# Reading an antibody interface on a DUF2188 domain

The binder covers a surface where the edge of a β-sheet meets an α-helix. The target is a DUF2188 domain-containing protein from Hyphomicrobiales, and the binder is an antibody Fv. Every structure and effect on binding described here is computed, and none has been measured.

Target sequence: MARYALRMETADGTIEDAYHHVGRKDWALTAARRAAKECVCPDVVRIWVDDTKTDLGVASFEVK

Starting design: VH: QVQLVQSGAEVKKPGSSVKVSCKASGDTFRTGSVSWVRQAPGQGLEWMGGIIPRLQLPNYAPKFQDTVTITADKSTNTVYMEMRSLRSEDTAVYYCASGVYNLLTEELKEPWGQGTLVTVSS VL: QSALTQPASVSGSPGQSITISCTGTSSDVIDDGVVSWYQQHPGKAPKLMIFDDSKRPSGVSNRFSGSKSGNTASLTISGLQVEDEADYYCSSARGILIHLVFGGGTKLTVL

Computed backbone of the complex, before any changes:
């Protein structure tokens, strides 16, 4: 069962889901970290992973 | 109700390139992924790579890293797979498959395209 | 050569149960991976039968079940029917994103 959503914030403060992850937590974190480092989406400023059962953030990465 | 539609069959010469399109759904482009899988005649399935369209984040099997490019165009909900430096052993049916997981229903939907035959011969 | 080993063929009679194995070439390919199973009839695209090791998508018969133990995943088909005759592939998703590897496939013959 997927427990994790990759979510993002754009420069205007909009928050949206980017990917619903079916798999392990460490893979979701690795994907989010890589996405934040490699993102070519010019309006995205932050990418993080939420645990969808608790609605709590797991980790957050700033897009540079 | 998601149906993936792929571009038509192609006949190519060795050394050339091919670009196959895959029309996916808005759900795929919001929270899903797309994989590309090929199947040579009489052979099994071989994963080539995939992409998370919303993030424009591709990933490739090591064998295809240098010859394949996967891109996504959100304005048309279309994913592309381009393979360069084609050889006769690249003759295969190329499939796209989408994965969209619904967090509320816990349902995974994975429609496949109809396949695109790419024939590489002199 | 595939990183996941499946038997080339299996056979069974209508009403019987059969099991198709999928074994990684190293202990962490299946154990650490998320396993899916696919059914493919001749001339058609594959269809997802099992995801997340053991879950069935909506519309897949409960005659299909998946399990995983150590470095081996198994697909069991109970109450075998003639239309179950097809090729079956396992896959393991490991690593960063949507990195997948497929097994070599198993031809199921229903006699």

Numbering runs sequentially along each chain, without an antibody numbering scheme. Binder residues carry VH or VL, and unlabelled residues belong to the target.

At the start, CDR-H1 and CDR-H3 lie along the strand running from D17 to V22. CDR-H2 reaches from that strand to R34 and A35 on the helix, while VL meets V22, R24, W27 and T30. Each trial alters the baseline, the best design so far. Changes arrive in groups, so an outcome belongs to the whole group.

## Trial 1: VH L57V + VH L103F + VL I96L

Carrying VH L57V + VH L103F + VL I96L, the modelled complex appears less stable than the baseline. All three positions keep their partners: VH 57 in CDR-H2 meets R34 and A35, VH 103 in CDR-H3 meets H20 and T52, and VL 96 in CDR-L3 meets T30. These nonpolar swaps may fit less snugly, but the contacts do not explain the loss.

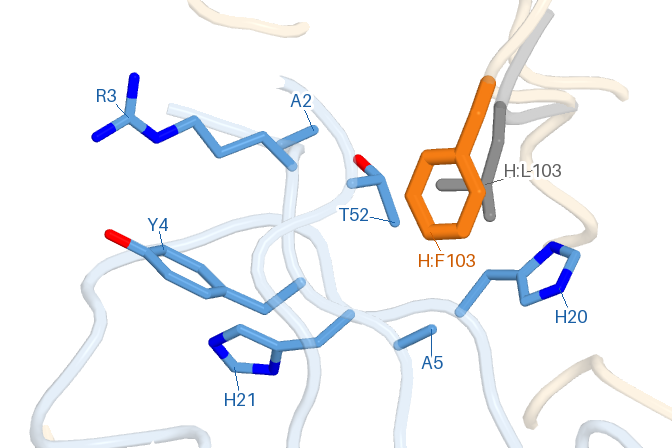
VH L103F near H20 and T52, with the old side chain gray, the new one orange and target residues blue. Dashes in these pictures mark polar contacts in a single prediction; the text goes by what most predictions agree on, which may be fewer bonds.

## Trial 2: VH S33T + VH R54T + VL L97P

The predicted verdict on VH S33T + VH R54T + VL L97P is reduced binding. In CDR-H2, VH T54 gives up arginine's salt bridge to E16 and its contact with M8, but hydrogen-bonds to the A18 backbone. VH T33 in CDR-H1 stays against Y19. In CDR-L3, VL 97 remains peripheral and VL I96 picks up W27. The gains apparently fall short of the losses, and the starting design stays.

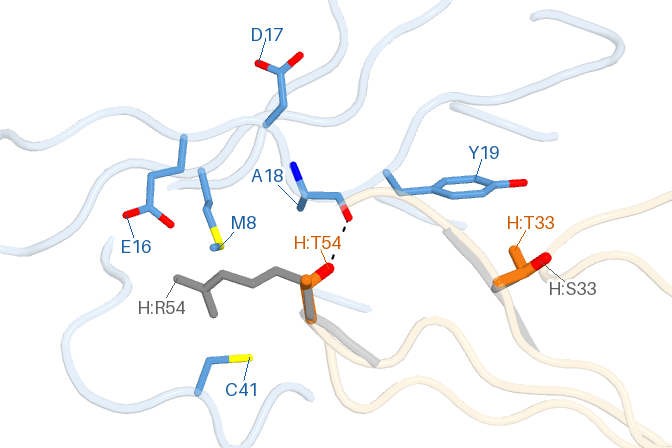
VH R54T and VH S33T, with M8, E16, A18 and Y19.

## Trial 3: VH G32W + VH L55I + VL G33D

Predicted binding with VH G32W + VH L55I + VL G33D worsens. VH 55 in CDR-H2 shifts from A18 and A35 to M8, C39 and C41, and VH R54 gains a salt bridge to D43. The bulky VH W32 only grazes A18, and VL D33 in CDR-L1 finds no lasting partner. VH T31 loses its backbone hydrogen bond to H20, perhaps because replacing the neighbouring glycine distorts CDR-H1.

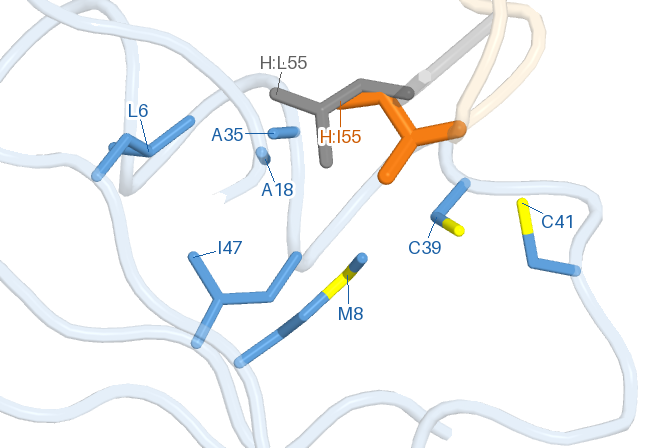
VH L55I among M8, A18, A35, C39 and C41.

## Trial 4: VH R54T + VH L55F + VL I98G

With VH R54T + VH L55F + VL I98G, the modelled complex appears more stable than the baseline. Where leucine met A18 and A35, VH F55 also reaches L6, M8 and I47. These residues line a hydrophobic pocket between sheet and helix, which a broad nonpolar ring plausibly fills better.

VH T54 keeps M8 and A18 without the E16 salt bridge, VL 98 in CDR-L3 drops a faint contact with Y19, and VH Q56 leaves V40. All three changes enter the baseline.

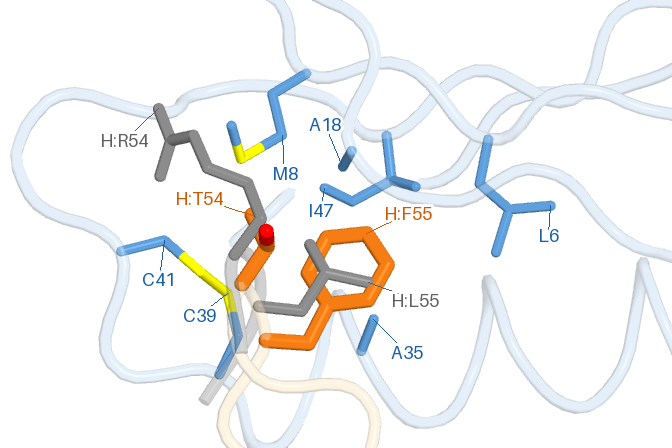
VH L55F and VH R54T, with L6, M8, A18, A35 and I47.

## Trial 5: VH S33F + VH F55V + VL D52I

For VH S33F + VH F55V + VL D52I, the computed verdict is weaker binding. VH V55 retains only A35 from the pocket, and VH T54 loses M8. VH F33 still meets Y19, while VL I52 in CDR-L2 adds V22 to its contact with M1. The likeliest cost is that valine is too short to fill the pocket.

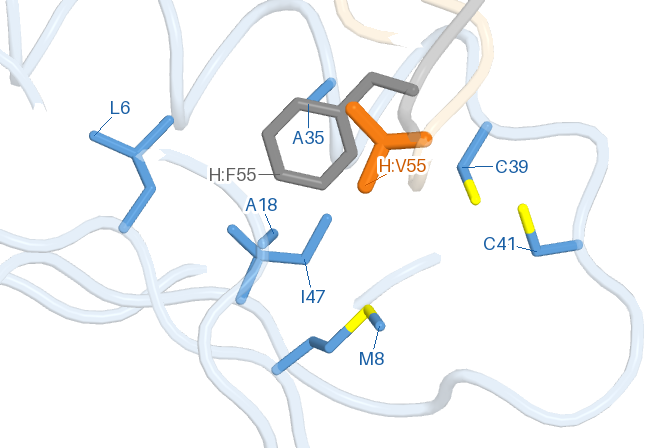
VH F55V beside L6, M8, A18, A35 and I47.

## Trial 6: VH Y101R + VH L103G + VL V34A

Binding with VH Y101R + VH L103G + VL V34A is predicted to worsen sharply. The variant cannot be placed reliably on the target, so its contacts are unknown. In the baseline, VH Y101 in CDR-H3 makes a backbone hydrogen bond with H20 and rests against V22, VH L103 covers H20 and T52, and VL V34 in CDR-L1 meets M1. Stripping so much nonpolar surface at once may remove an anchor.

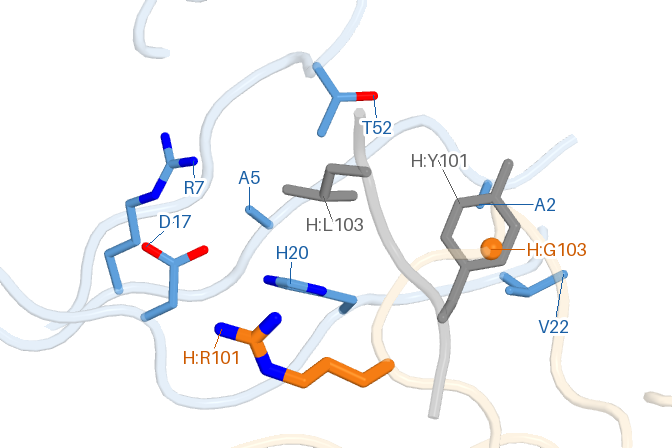
VH Y101R and VH L103G, with the variant laid onto the earlier design's pose near H20, V22 and T52.

## Trial 7: VH R30K + VH P58A + VH G99S

Carrying VH R30K + VH P58A + VH G99S, the complex is predicted to be more stable than the baseline. VH 30 in CDR-H1 stays positive and skims D17 and A18, now Y19 too. VH A58 in CDR-H2 preserves proline's backbone hydrogen bond to R34, and VH 99 in CDR-H3 has no consistent partner before or after. VL I96 gains R34.

Exchanging proline and glycine alters backbone freedom and may help the loops settle, though the contacts say little. These changes are carried forward.

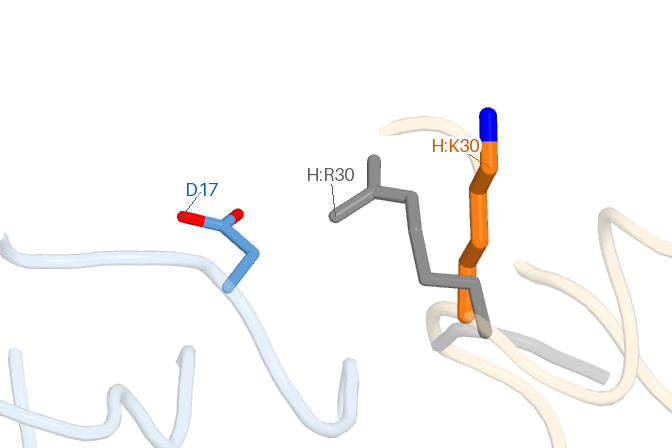
VH R30K near D17.

## Trial 8: VH G32Y + VH L103F + VL I96V

The predicted verdict on VH G32Y + VH L103F + VL I96V is greatly reduced binding. VH F103 loses leucine's hold on H20 and T52. The shorter VL V96 keeps T30 and A31 but loses W27 and R34, and VH Y32 only brushes A18. Both strand and helix lose coverage, which a salt bridge from VL D32 to R24 apparently cannot offset.

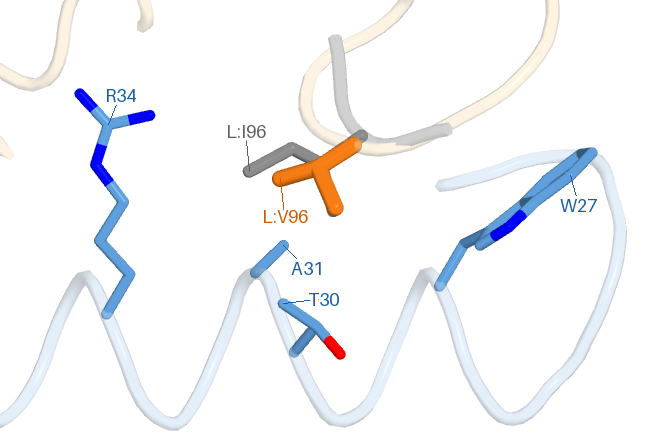
VL I96V facing W27, T30, A31 and R34.

## Trial 9: VH T54R + VH F55L + VH A58P

Predicted binding worsens with VH T54R + VH F55L + VH A58P, which restores the original CDR-H2. VH R54 regains the E16 salt bridge but forfeits the hydrogen bond to the A18 backbone. VH L55 withdraws from L6, M8 and I47, while VH P58 still bonds to R34. Filling the pocket seems to be worth more than the charge pair.

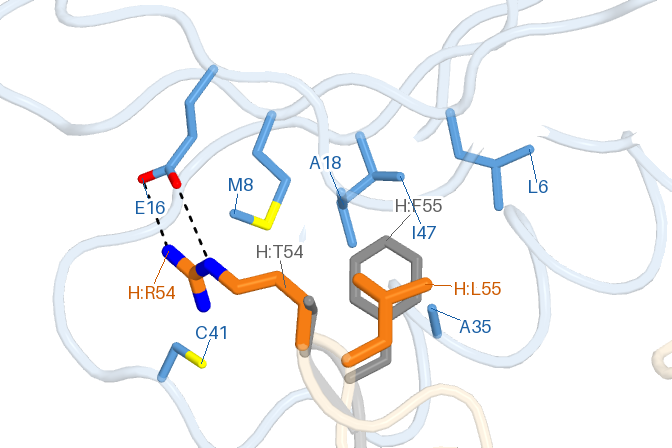
VH F55L and VH T54R, with L6, M8, E16, A18 and I47.

## Trial 10: VH T31I + VH S33N + VL D32N

With VH T31I + VH S33N + VL D32N, the modelled complex appears less stable than the baseline. VH I31 keeps D17 and H20, including the backbone bond, and VH N33 adds a hydrogen bond to Y19. VL 32 in CDR-L1 loses its charge but still skirts R24 and W27. VH L57 loses A35, which hardly explains the result. An added hydrogen bond need not pay, since polar groups must give up water to form it.

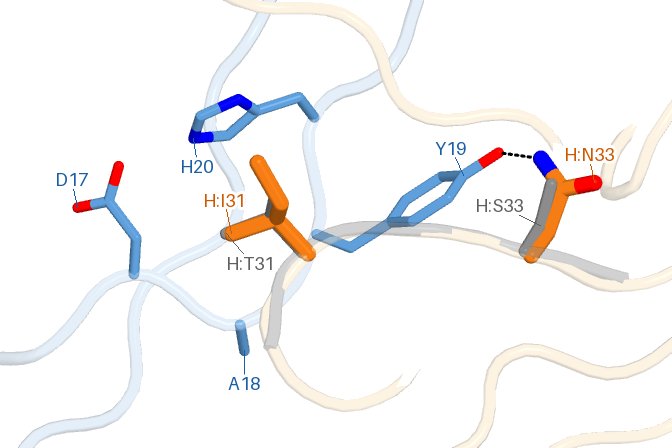
VH T31I and VH S33N beside D17, Y19 and H20.

## Trial 11: VH G32D + VH L57W + VH L103I

The computed verdict on VH G32D + VH L57W + VH L103I is much weaker binding. VH W57 extends along the helix to hydrogen-bond with E38, and VH I103 keeps H20 and T52. VH D32 now lies against Y19 and bonds to H20, but VH T31 loses both D17 and H20, backbone bond included. As in trial 3, a side chain at VH 32 may dislodge its neighbour from the strand.

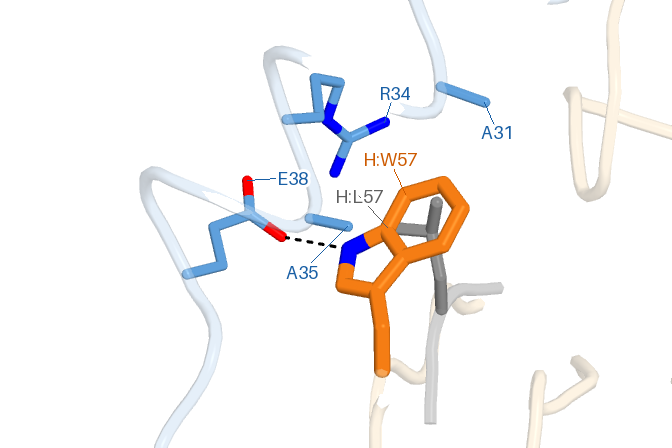
VH L57W alongside A31, R34, A35 and E38.

## Trial 12: VH T31D + VH S33G + VH Y101N

Binding with VH T31D + VH S33G + VH Y101N is expected to fall steeply. VH D31 places a negative charge beside D17, where repulsion is likely, and VH G33 nearly lets go of Y19. VH N101 keeps H20 and V22 but loses tyrosine's hydrogen bond and contact with R3. Both backbone bonds to H20 survive, suggesting that the side chains around them matter too.

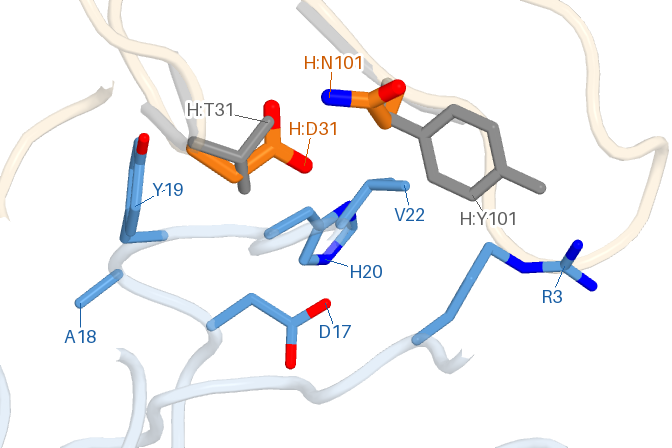
VH T31D and VH Y101N, with R3, D17, H20 and V22.

## Trial 13: VH L57I + VL K55L + VL G95Q

Carrying VH L57I + VL K55L + VL G95Q, the modelled complex appears about as stable as the baseline. VH I57 trades A31 for E38 and C39. VL L55 in CDR-L2 meets M1 and removes a positive charge near R3, which gains a salt bridge with VH E106. In CDR-L3, VL Q95 stays peripheral and VL R94 gains a backbone bond to W27.

However, VL I96 loses T30 and A31, and VH T54 loses its bond to A18. Gains and losses seem to cancel, and the baseline stays.

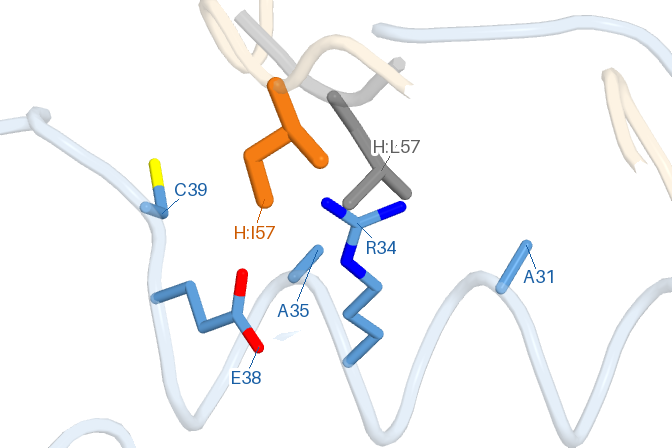
VH L57I beside A31, R34, A35, E38 and C39.

## Trial 14: VH F55Y + VL V34Q + VL D53E

The predicted verdict on VH F55Y + VL V34Q + VL D53E is sharply reduced binding. VH Y55 meets the same pocket residues as phenylalanine but brings a hydroxyl, which is probably costly to bury without a partner. The polar VL Q34 moves from W27 to V22 and may share the blame. VL 53 in CDR-L2 stays clear of the target.

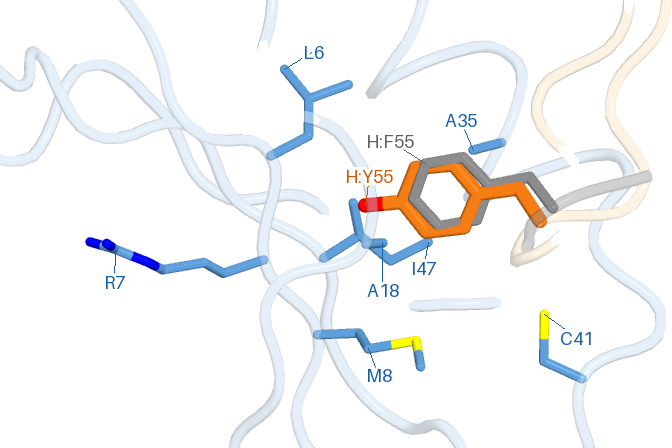
VH F55Y among L6, M8, A18, A35 and I47.

## Trial 15: VL A93P + VL R94G + VL L97P

Predicted binding with VL A93P + VL R94G + VL L97P improves. These CDR-L3 positions previously grazed W27 at most. Now VL P93 rests against R24, the VL G94 backbone hydrogen-bonds to R24, and VL P97 lies against D26 and W27. VH I52 and VH N59 also gain W27, while VL I96 releases W27 and T30, and VH L57 releases A35.

Rigid prolines and a flexible glycine plausibly reshape the loop, and removing arginine may ease its approach to the positive R24. VL L97P made no such contacts in trial 2, so context appears to matter. This becomes the baseline.

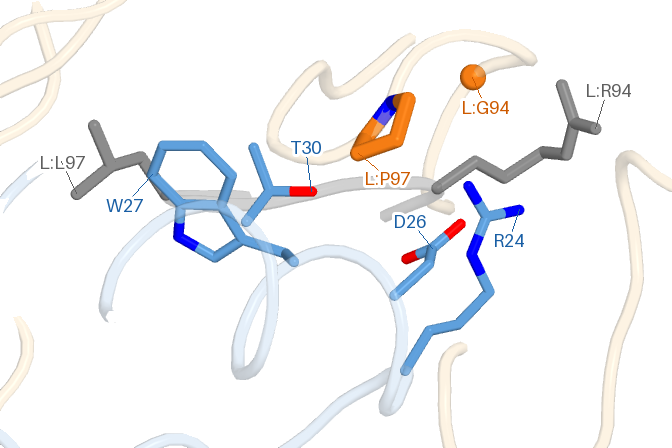
VL L97P and VL R94G, with the old binder laid onto the new pose near R24, D26 and W27.

## Trial 16: VH L57Y + VL G33S + VL G98H

With VH L57Y + VL G33S + VL G98H, the modelled complex appears far less stable than the baseline. VH Y57 keeps A31 and R34, VL S33 still skims M1, and VL H98 gains a hydrogen bond to Y19. But VH A58 loses its backbone bond to R34, and VH I52 and VH N59 lose W27. The larger side chains may push CDR-H2 away from the helix.

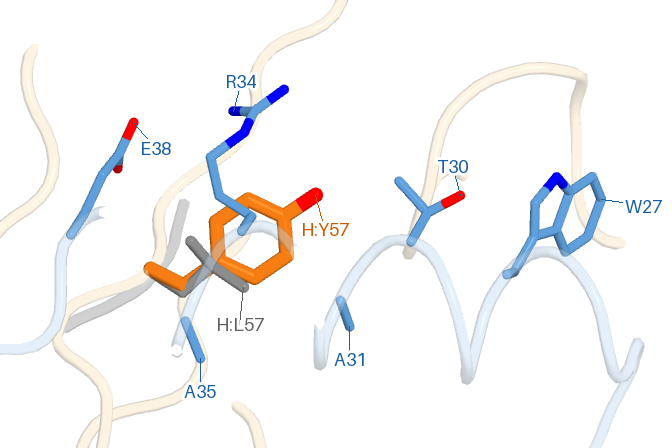
VH L57Y near W27, A31 and R34.

## The best design

The design from trial 15 is predicted to bind far better than the start, with a confidently modelled interface. It carries VH R30K + VH R54T + VH L55F + VH P58A + VH G99S, together with VL A93P + VL R94G + VL L97P + VL I98G.

Final design: VH: QVQLVQSGAEVKKPGSSVKVSCKASGDTFKTGSVSWVRQAPGQGLEWMGGIIPTFQLANYAPKFQDTVTITADKSTNTVYMEMRSLRSEDTAVYYCASSVYNLLTEELKEPWGQGTLVTVSS VL: QSALTQPASVSGSPGQSITISCTGTSSDVIDDGVVSWYQQHPGKAPKLMIFDDSKRPSGVSNRFSGSKSGNTASLTISGLQVEDEADYYCSSPGGIPGHLVFGGGTKLTVL

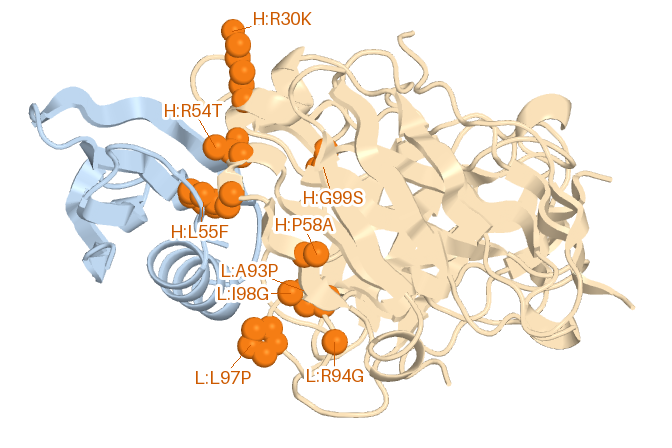
The whole final complex, with the target pale blue, the binder pale orange and side chains that differ from the start as orange spheres.

## What this target wants

No change was tested alone, so these preferences are inferences. The predictions most clearly favor a large, nonpolar ring at VH 55 in the pocket of L6, M8, A18, A35 and I47. Designs with phenylalanine outdo those with smaller side chains or tyrosine. Beside it, the small, polar VH T54 can bond to the A18 backbone.

Along the strand, they favor VH T31 and VH Y101 making backbone bonds to H20, with the tyrosine also reaching R3 and V22. Glycine at VH 32, a small serine at VH 33 against Y19, and leucine at VH 103 over H20 and T52 complete this edge.

At the helix, they favor leucine or perhaps isoleucine at VH 57, a backbone bond from VH 58 to R34, and VH I52 and VH N59 against W27. VL P93, VL G94 and VL P97 fit CDR-L3 to R24, D26 and W27.

The predictions argue against polar groups in the pocket, negative charge beside D17, replacing VH G32, aromatic bulk at VH 57 or VH 103, and new hydrogen bonds that come at the expense of the backbone bonds to H20 and R34.